Client: What is the target, and where does the binder sit on it?

Consultant: It is a translation initiation factor from Saprospiraceae, possibly a single domain of the protein. The site combines helical segments rich in acidic residues with neighbouring loops and a little strand.

Client: The binder is a nanobody, and these are the sequences.

Target: MEPYVPDPAELKHEKRDEKDLLTPQAKAQMKLYVSRDKKHRGGKQVTLIEGHIGPEKASIELLSKLKSMCSAGGSFKDGELIIQGDHVRKVMDYLIKSGYKQTKQKGG

Starting nanobody: DVQLVESGGGVVQPGGSLRLSCVASGYTSSLAYVGWYRQAPGKEREKVAHIVLESLIKYADSAKGRFTISRDESKNTVYLQMNSLRPEDTAAYYCRALPYGTYKFYWGQGTLVTVSS

Computed backbone of the complex, before any changes:
């Protein structure tokens, strides 16, 4: 039995379906949580963003904007965006302004 | 890994109804995107309907007024109610989903719907 090989029409569906998660309406329904985390970082604080749904590329683009705004390093792993340092307020404000209107602070 | 299993296909006469089900299993609690697609012999696979997040529903023109997509989150199941079926609705029907906590869309195996006299 041959392995599944997607045809060009299936790749077209992938891009269209990804776009449906990037609309203003989808952003407004998306529930993001912003928190501080220092236990796993040798005592150094990070700002953690959870709940971003969409193609991985979209999460990486958001991370890039957050890193630039905070003038900080960061990474994306396992569906989580991580910004080095305590930037909870800046990140909260930016996310809400960008259309993620259900963003909430978690843990403090 | 996530698995999607469709059921509910069969042979019906024109004007009949079928209800398709798609059960999601694996380490997922719910689906951020669910959609129904179909592929008739010799044709490209086409979207029939989708739900994005909680309530953003869209239908293809060919499905409006006849088909209803819905879900039951307690059963991790997505439905496609198909009414007023026509011979041109004959196709393999597939569910497609993006579960929360993943970044990969998954396809089900398909369920066959045949509409003929």
């Amino acid at each position: 039995m041959e392995p599944y090989v997607p045809d060009p029409a299936e790749l077209k569906h992938e891009k269209r379906d990804e776009k449906d998660l990037l609309t203003p309406q989808a952003k407004a329904q998306m529930k993001l949580y912003v928190s501080r985390d220092k236990k796993h970082r040798g005592g150094k604080q990070v700002t953690l963003i959870e709940g971003h749904i969409g193609p991985e590329k979209a999460s990486i683009e958001l991370l890039s904007k957050l890193k630039s705004m905070c003038s900080a390093g960061g990474s994306f792993k396992d569906g989580e965006l991580i910004i080095q340092g305590d930037h909870v307020r800046k990140v909260m404000d930016y996310l809400i302004k960008s259309g993620y209107k259900q963003t909430k602070q978690k843990g403090g | 890994d996530v698995q999607l299993v469709e059921s509910g296909g069969g042979v019906v006469q024109p004007g009949g109804s079928l209800r398709l089900s798609c059960v999601a299993s694996g380490y997922t609690s719910s689906l951020a995107y669910v959609g129904w697609y179909r592929q008739a012999p010799g044709k490209e696979r086409e979207k029939v309907a989708h739900i994005v997040l909680e309530s953003l529903i869209k239908y293809a023109d060919s499905a409006k007024g006849r088909f209803t997509i819905s879900r039951d989150e307690s059963k991790n199941t997505v439905y496609l109610q198909m009414n007023s079926l026509r011979p041109e609705d004959t196709a393999a029907y597939y569910c497609r989903a993006l579960p929360y906590g993943t970044y990969k869309f998954y396809w089900g195996q398909g369920t066959l719907v045949t509409v003929s006299s």

How should I read your answers?

Consultant: Every structure and binding outcome here is a computed prediction, not a measurement. Numbering runs sequentially along each chain, without an antibody scheme. Mutations are always in the nanobody, and each variant is compared with the parent sequence, the best design up to that point.

Client: What does F105P do in CDR3?

Consultant: Predicted affinity is much lower. F105 rests against the target's D17 and E18, whereas the proline variant has no reliable placement. Proline removes the broad ring and constrains the backbone, and either change could unsettle the loop.

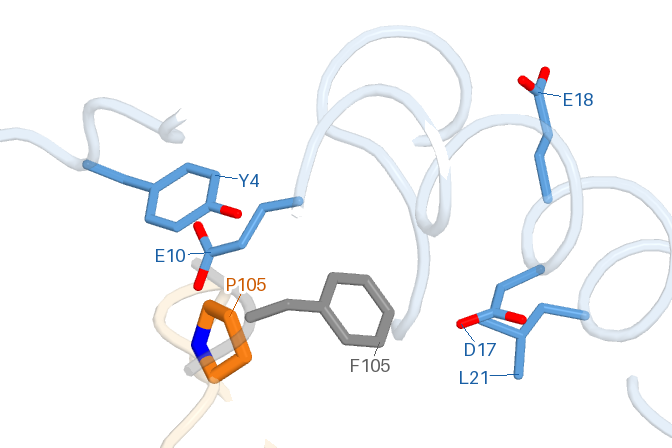
F105P near target D17, E18 and L21, with the old side chain in gray, the new one in orange and target residues in blue. In every panel, a dashed line is a polar contact in that particular model; the text counts only contacts that most of the models share.

Client: And R96D, also in CDR3?

Consultant: It lowers predicted affinity. R96 forms salt bridges with the target's E14 and D17. The model cannot position the aspartate variant with confidence, plausibly because a negative charge now faces an acidic helix.

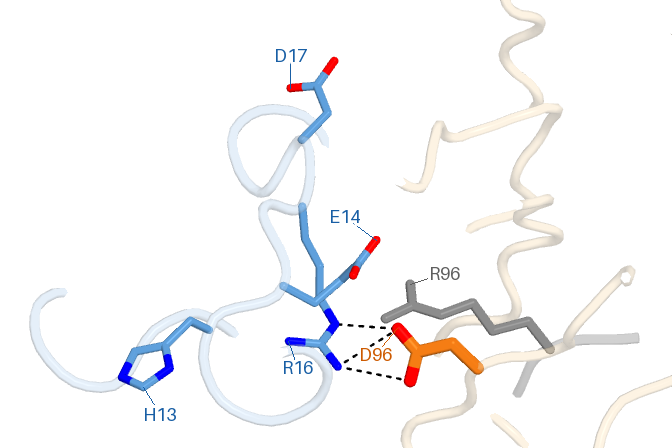
R96D beside target H13, E14, R16 and D17.

Client: What about R96D+Y100F?

Consultant: Predicted affinity is again lower, and the binding mode is uncertain. Besides reversing the charge at 96, this removes the hydroxyl from Y100, a CDR3 residue touching the target's I53. R96D is unfavorable by itself, so we learn little about Y100F.

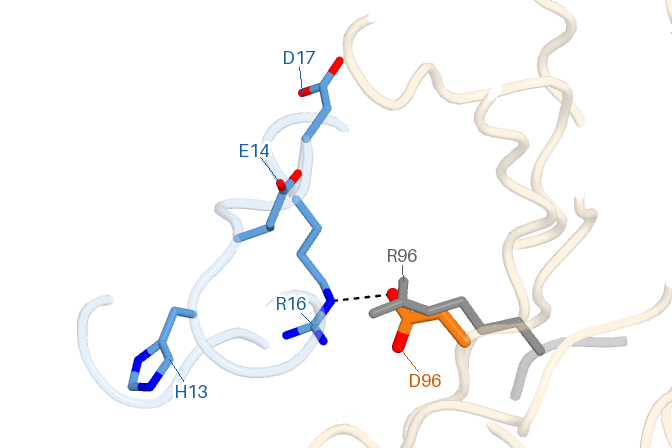
R96D with target E14, R16 and D17.

Client: How does L53R fare in CDR2?

Consultant: The prediction is for much lower affinity. The binder's L53 lies against target A26 and Q29, and with arginine no dependable arrangement emerges. A long, charged side chain probably suits this largely nonpolar spot poorly.

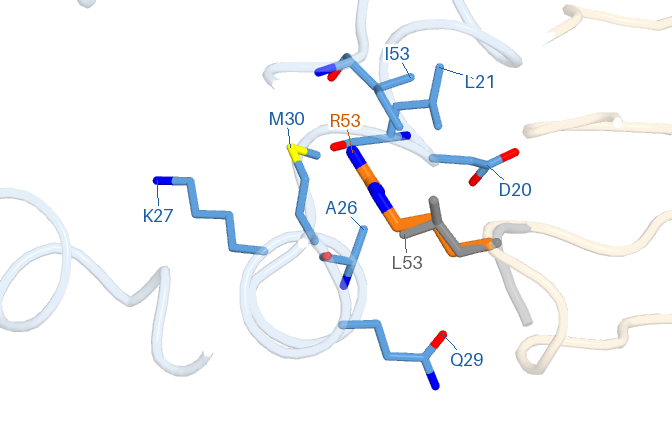
L53R, overlaid on the earlier design's pose, near target A26, K27, Q29 and M30.

Client: Suppose we make L56S+R96Y.

Consultant: Expected affinity falls far below the parent's. L56, in CDR2, covers the target's Q25, A26 and Q29, and serine offers much less surface. Tyrosine cannot reproduce the salt bridges of R96. Either loss might matter, but the modelled complex is too uncertain to say which.

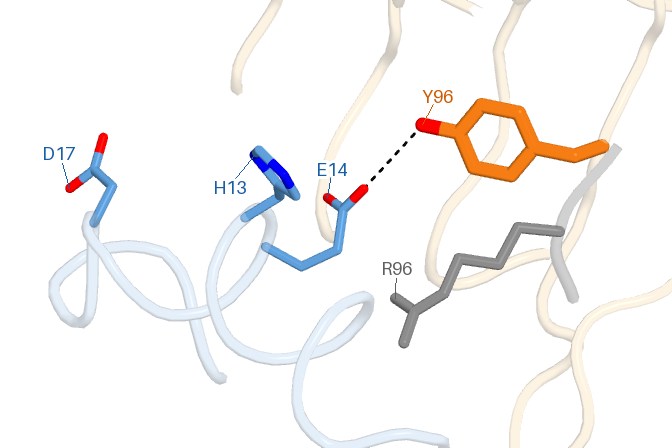
R96Y next to target H13, E14 and D17.

Client: What happens with L98F in CDR3?

Consultant: Predicted affinity is higher. Leucine only grazes the target's L21 and I53, while phenylalanine settles against both and reaches G54. The larger ring seems to fill space over a hydrophobic patch. Elsewhere, the binder's F105 gains contact with target L21, and R96 loses contact with target E14 while keeping its bridge to D17. This variant becomes the parent sequence.

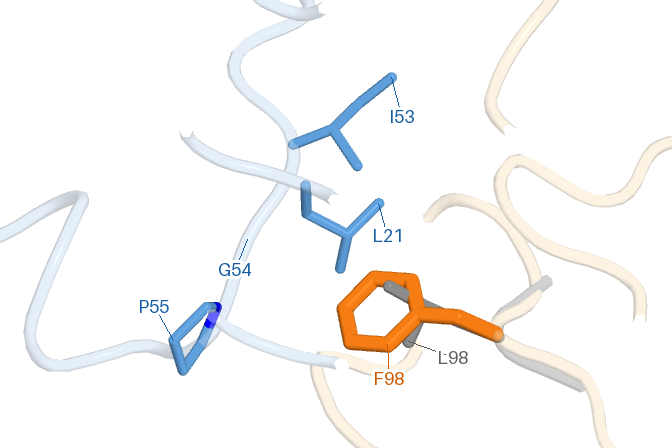
L98F among target L21, I53, G54 and P55.

Client: From there, what does F98L+Y100F give?

Consultant: It gives much lower predicted affinity, with no trustworthy pose. The reversal takes away the ring that covers target L21, I53 and G54, which probably costs something. Y100 also loses its hydroxyl beside target I53, and the share due to that is unclear.

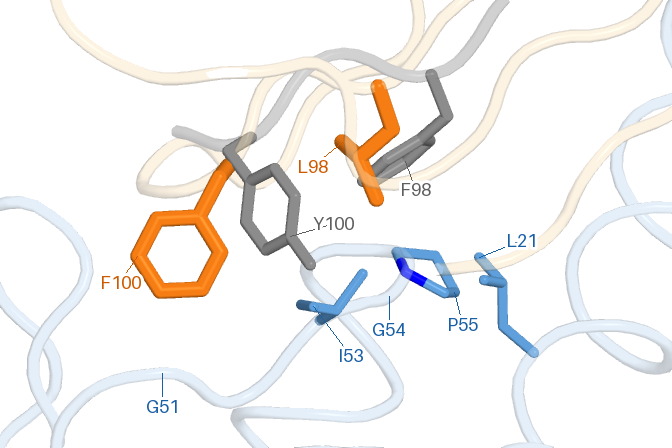
F98L and Y100F near target L21, I53 and G54.

Client: How about Y33V+L53I?

Consultant: Modelled affinity is lower. Y33, in CDR1, leans on the target's D17 and hydrogen bonds to it, a bond valine cannot make. Isoleucine keeps binder position 53 hydrophobic but changes its shape next to target A26 and Q29. The placement is unresolved, and neither mutation can be singled out.

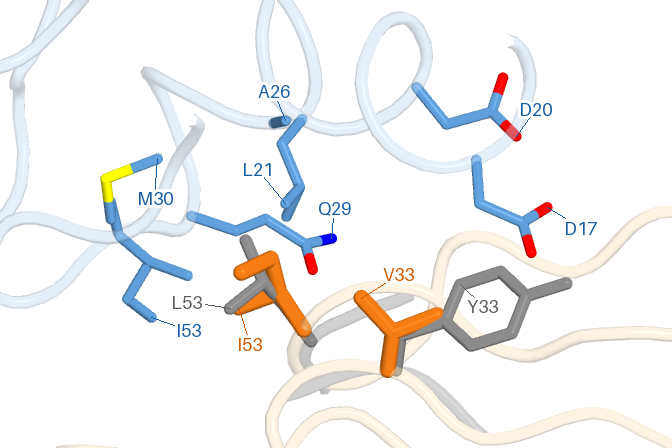
Y33V and L53I with target D17, A26, Q29 and M30.

Client: And R96T+F98D?

Consultant: This pair has lower predicted affinity, and the model finds no convincing way to dock it. Threonine gives up the salt bridge to target D17, while aspartate puts a charge where F98 meets target L21 and I53. Both look like chemical mismatches, though their effects are not separated.

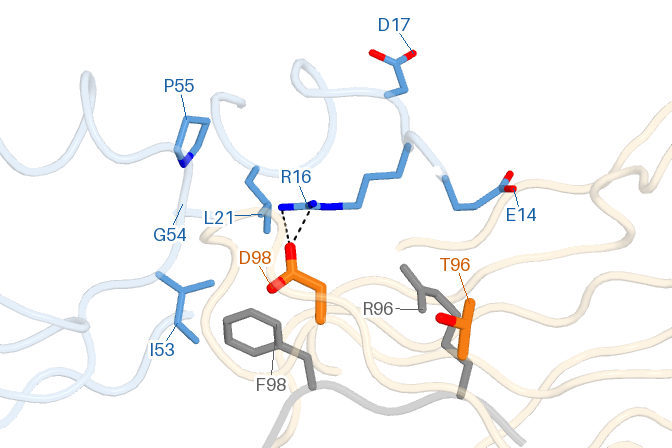
R96T and F98D near target D17, L21, I53 and G54.

Client: What comes of H50T+F105L?

Consultant: Affinity is predicted to be much lower. H50, in CDR2, touches the target's D20, and F105 spans its D17, E18 and L21. Both rings give way to smaller side chains, which may leave the helix poorly covered, but there is no reliable structure to check that against.

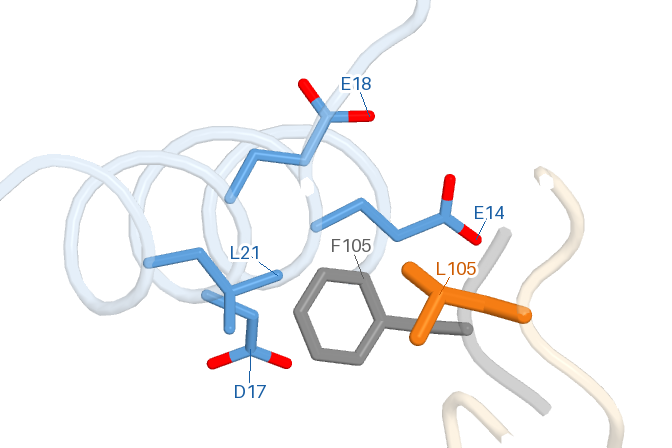
F105L facing target E14, D17, E18 and L21.

Client: What does L53F do?

Consultant: Predicted affinity is about unchanged. The ring keeps leucine's contact with target A26 and reaches M30 and I53, but leaves Q29. The binder's E54 also loses a backbone hydrogen bond to target Q29. Gains and losses may cancel, and the parent keeps its leucine.

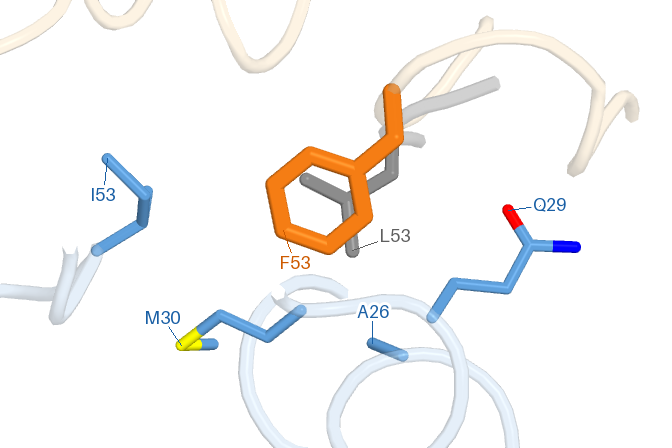
L53F beside target A26, Q29, M30 and I53.

Client: And Y103K in CDR3?

Consultant: It raises predicted affinity. In the parent, Y103 contacts the target's F76 and G79 and hydrogen bonds to the G79 backbone. Lysine still touches F76, but hydrogen bonds to target S59 and the backbone of target H52 and G54. Its flexible chain and terminal amine seem well suited to this cluster of oxygen atoms. The binder's L53 also picks up target M30 and I53. Y103K joins L98F in the parent sequence.

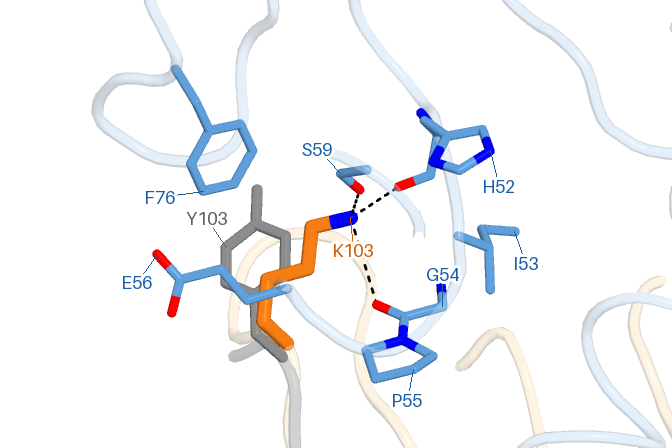
Y103K with target H52, G54, S59 and F76.

Client: How does L56Q+Y100M compare?

Consultant: Its predicted affinity is much lower. Glutamine retains leucine's contacts with target Q25, A26 and Q29, and adds hydrogen bonds to Q29 and the A26 backbone. Methionine touches target I53, as tyrosine does. The contacts do not explain the drop, and they show that extra hydrogen bonds need not mean a better prediction.

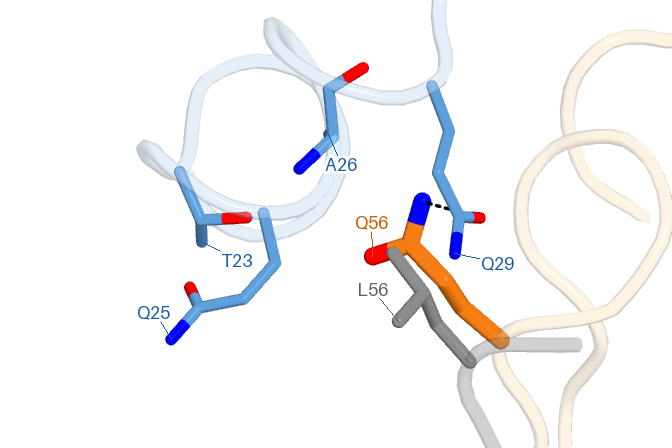
L56Q near target Q25, A26 and Q29.

Client: What about Y100D+F105W?

Consultant: There is essentially no change in predicted affinity. Aspartate only brushes target I53, while tryptophan keeps target D17, E18 and L21 but lacks the E14 contact that F105 has in this parent. The binder's Y37 loses a hydrogen bond to target R16, and its L53 loses touch with target I53. Tyrosine at 100 may be dispensable, or tryptophan may compensate for it. Neither mutation is kept.

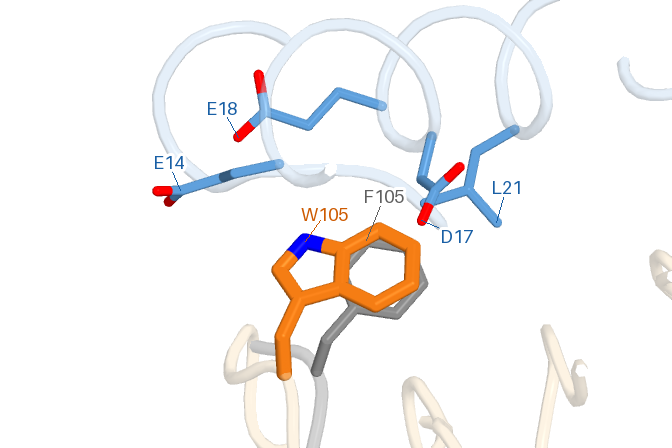
F105W against target E14, D17, E18 and L21.

Client: Take V52L+L53F in CDR2.

Consultant: Predicted affinity comes out higher. V52 touches the target's D20 and L21, whereas the longer leucine bridges L21 and A26. F53 meets target A26, Q29, M30 and I53, as L53 does in this parent. The pair may fit the nonpolar surface more snugly. L53F alone is neutral in an earlier parent, but V52L is never seen alone, so the credit stays with the pair. Both enter the parent sequence.

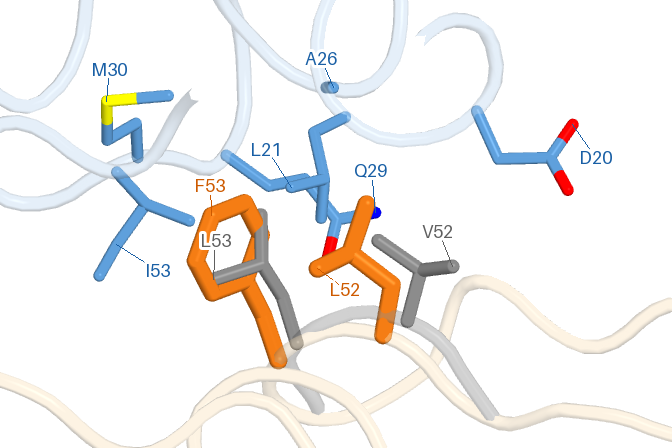
V52L and L53F among target L21, A26, Q29, M30 and I53.

Client: And L52Y?

Consultant: With tyrosine, predicted affinity is much lower. It keeps the contact with target A26, touches D20 and hydrogen bonds to the D20 backbone, but loses target L21. Both valine and leucine reach L21, so that hydrophobic contact may be worth more than the new bond, or the ring may be too bulky here.

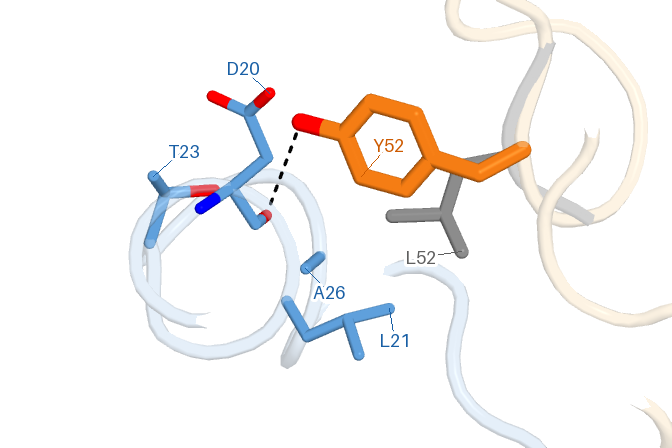
L52Y near target D20, L21, T23 and A26.

Client: What does F53L+F98L do?

Consultant: It makes predicted affinity much lower. L53 holds on to target A26, Q29 and M30 but loses target I53. L98 barely reaches that same isoleucine and loses target L21 and G54. Around them, the binder's Y33 leaves target L21, its L52 trades target A26 for D20, and its F105 leaves target E18. New backbone hydrogen bonds from binder E54 and S55 to target Q29 do not make up for this. The hydrophobic centre appears to loosen, consistent with the earlier gain from L98F alone.

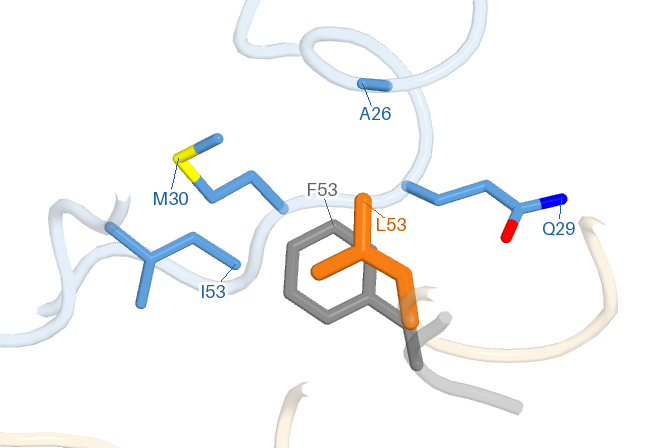
F53L with target A26, Q29, M30 and I53.

Client: So which design is best overall?

Consultant: The one carrying V52L+L53F+L98F+Y103K. Its predicted affinity is much higher than that of the starting nanobody, though confidence in the modelled interface is only moderate.

Final nanobody: DVQLVESGGGVVQPGGSLRLSCVASGYTSSLAYVGWYRQAPGKEREKVAHILFESLIKYADSAKGRFTISRDESKNTVYLQMNSLRPEDTAAYYCRAFPYGTKKFYWGQGTLVTVSS

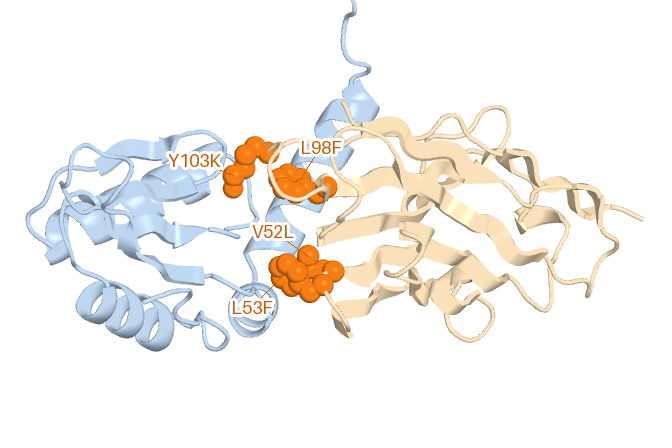
The whole final complex, with the target in pale blue, the binder in pale orange and side chains that differ from the start as orange spheres.

Client: What does this target want from a binder?

Consultant: The predictions favor close hydrophobic cover over the target's L21, A26, M30 and I53. On the binder, that means phenylalanine at 98, and leucine at 52 paired with phenylalanine at 53. L56 covers target Q25, A26 and Q29 beside them, and both variants that make it polar fare badly, although each carries another mutation.

Along the acidic helix, they favor positive charge and aromatic rings. The binder's R96 pairs with target D17, and its framework K47, never varied, pairs with D17 and D20. Binder Y33 and Y37 hydrogen bond to target D17, H50 touches target D20, and position 105 seems to want phenylalanine or possibly tryptophan. At 103, lysine is preferred to tyrosine, apparently for reaching target S59 and the nearby backbone.

The predictions argue against aspartate at binder position 96, arginine at 53, tyrosine at 52, proline at 105, and a smaller or charged residue at 98. They also give no support to trading hydrophobic fit for extra hydrogen bonds.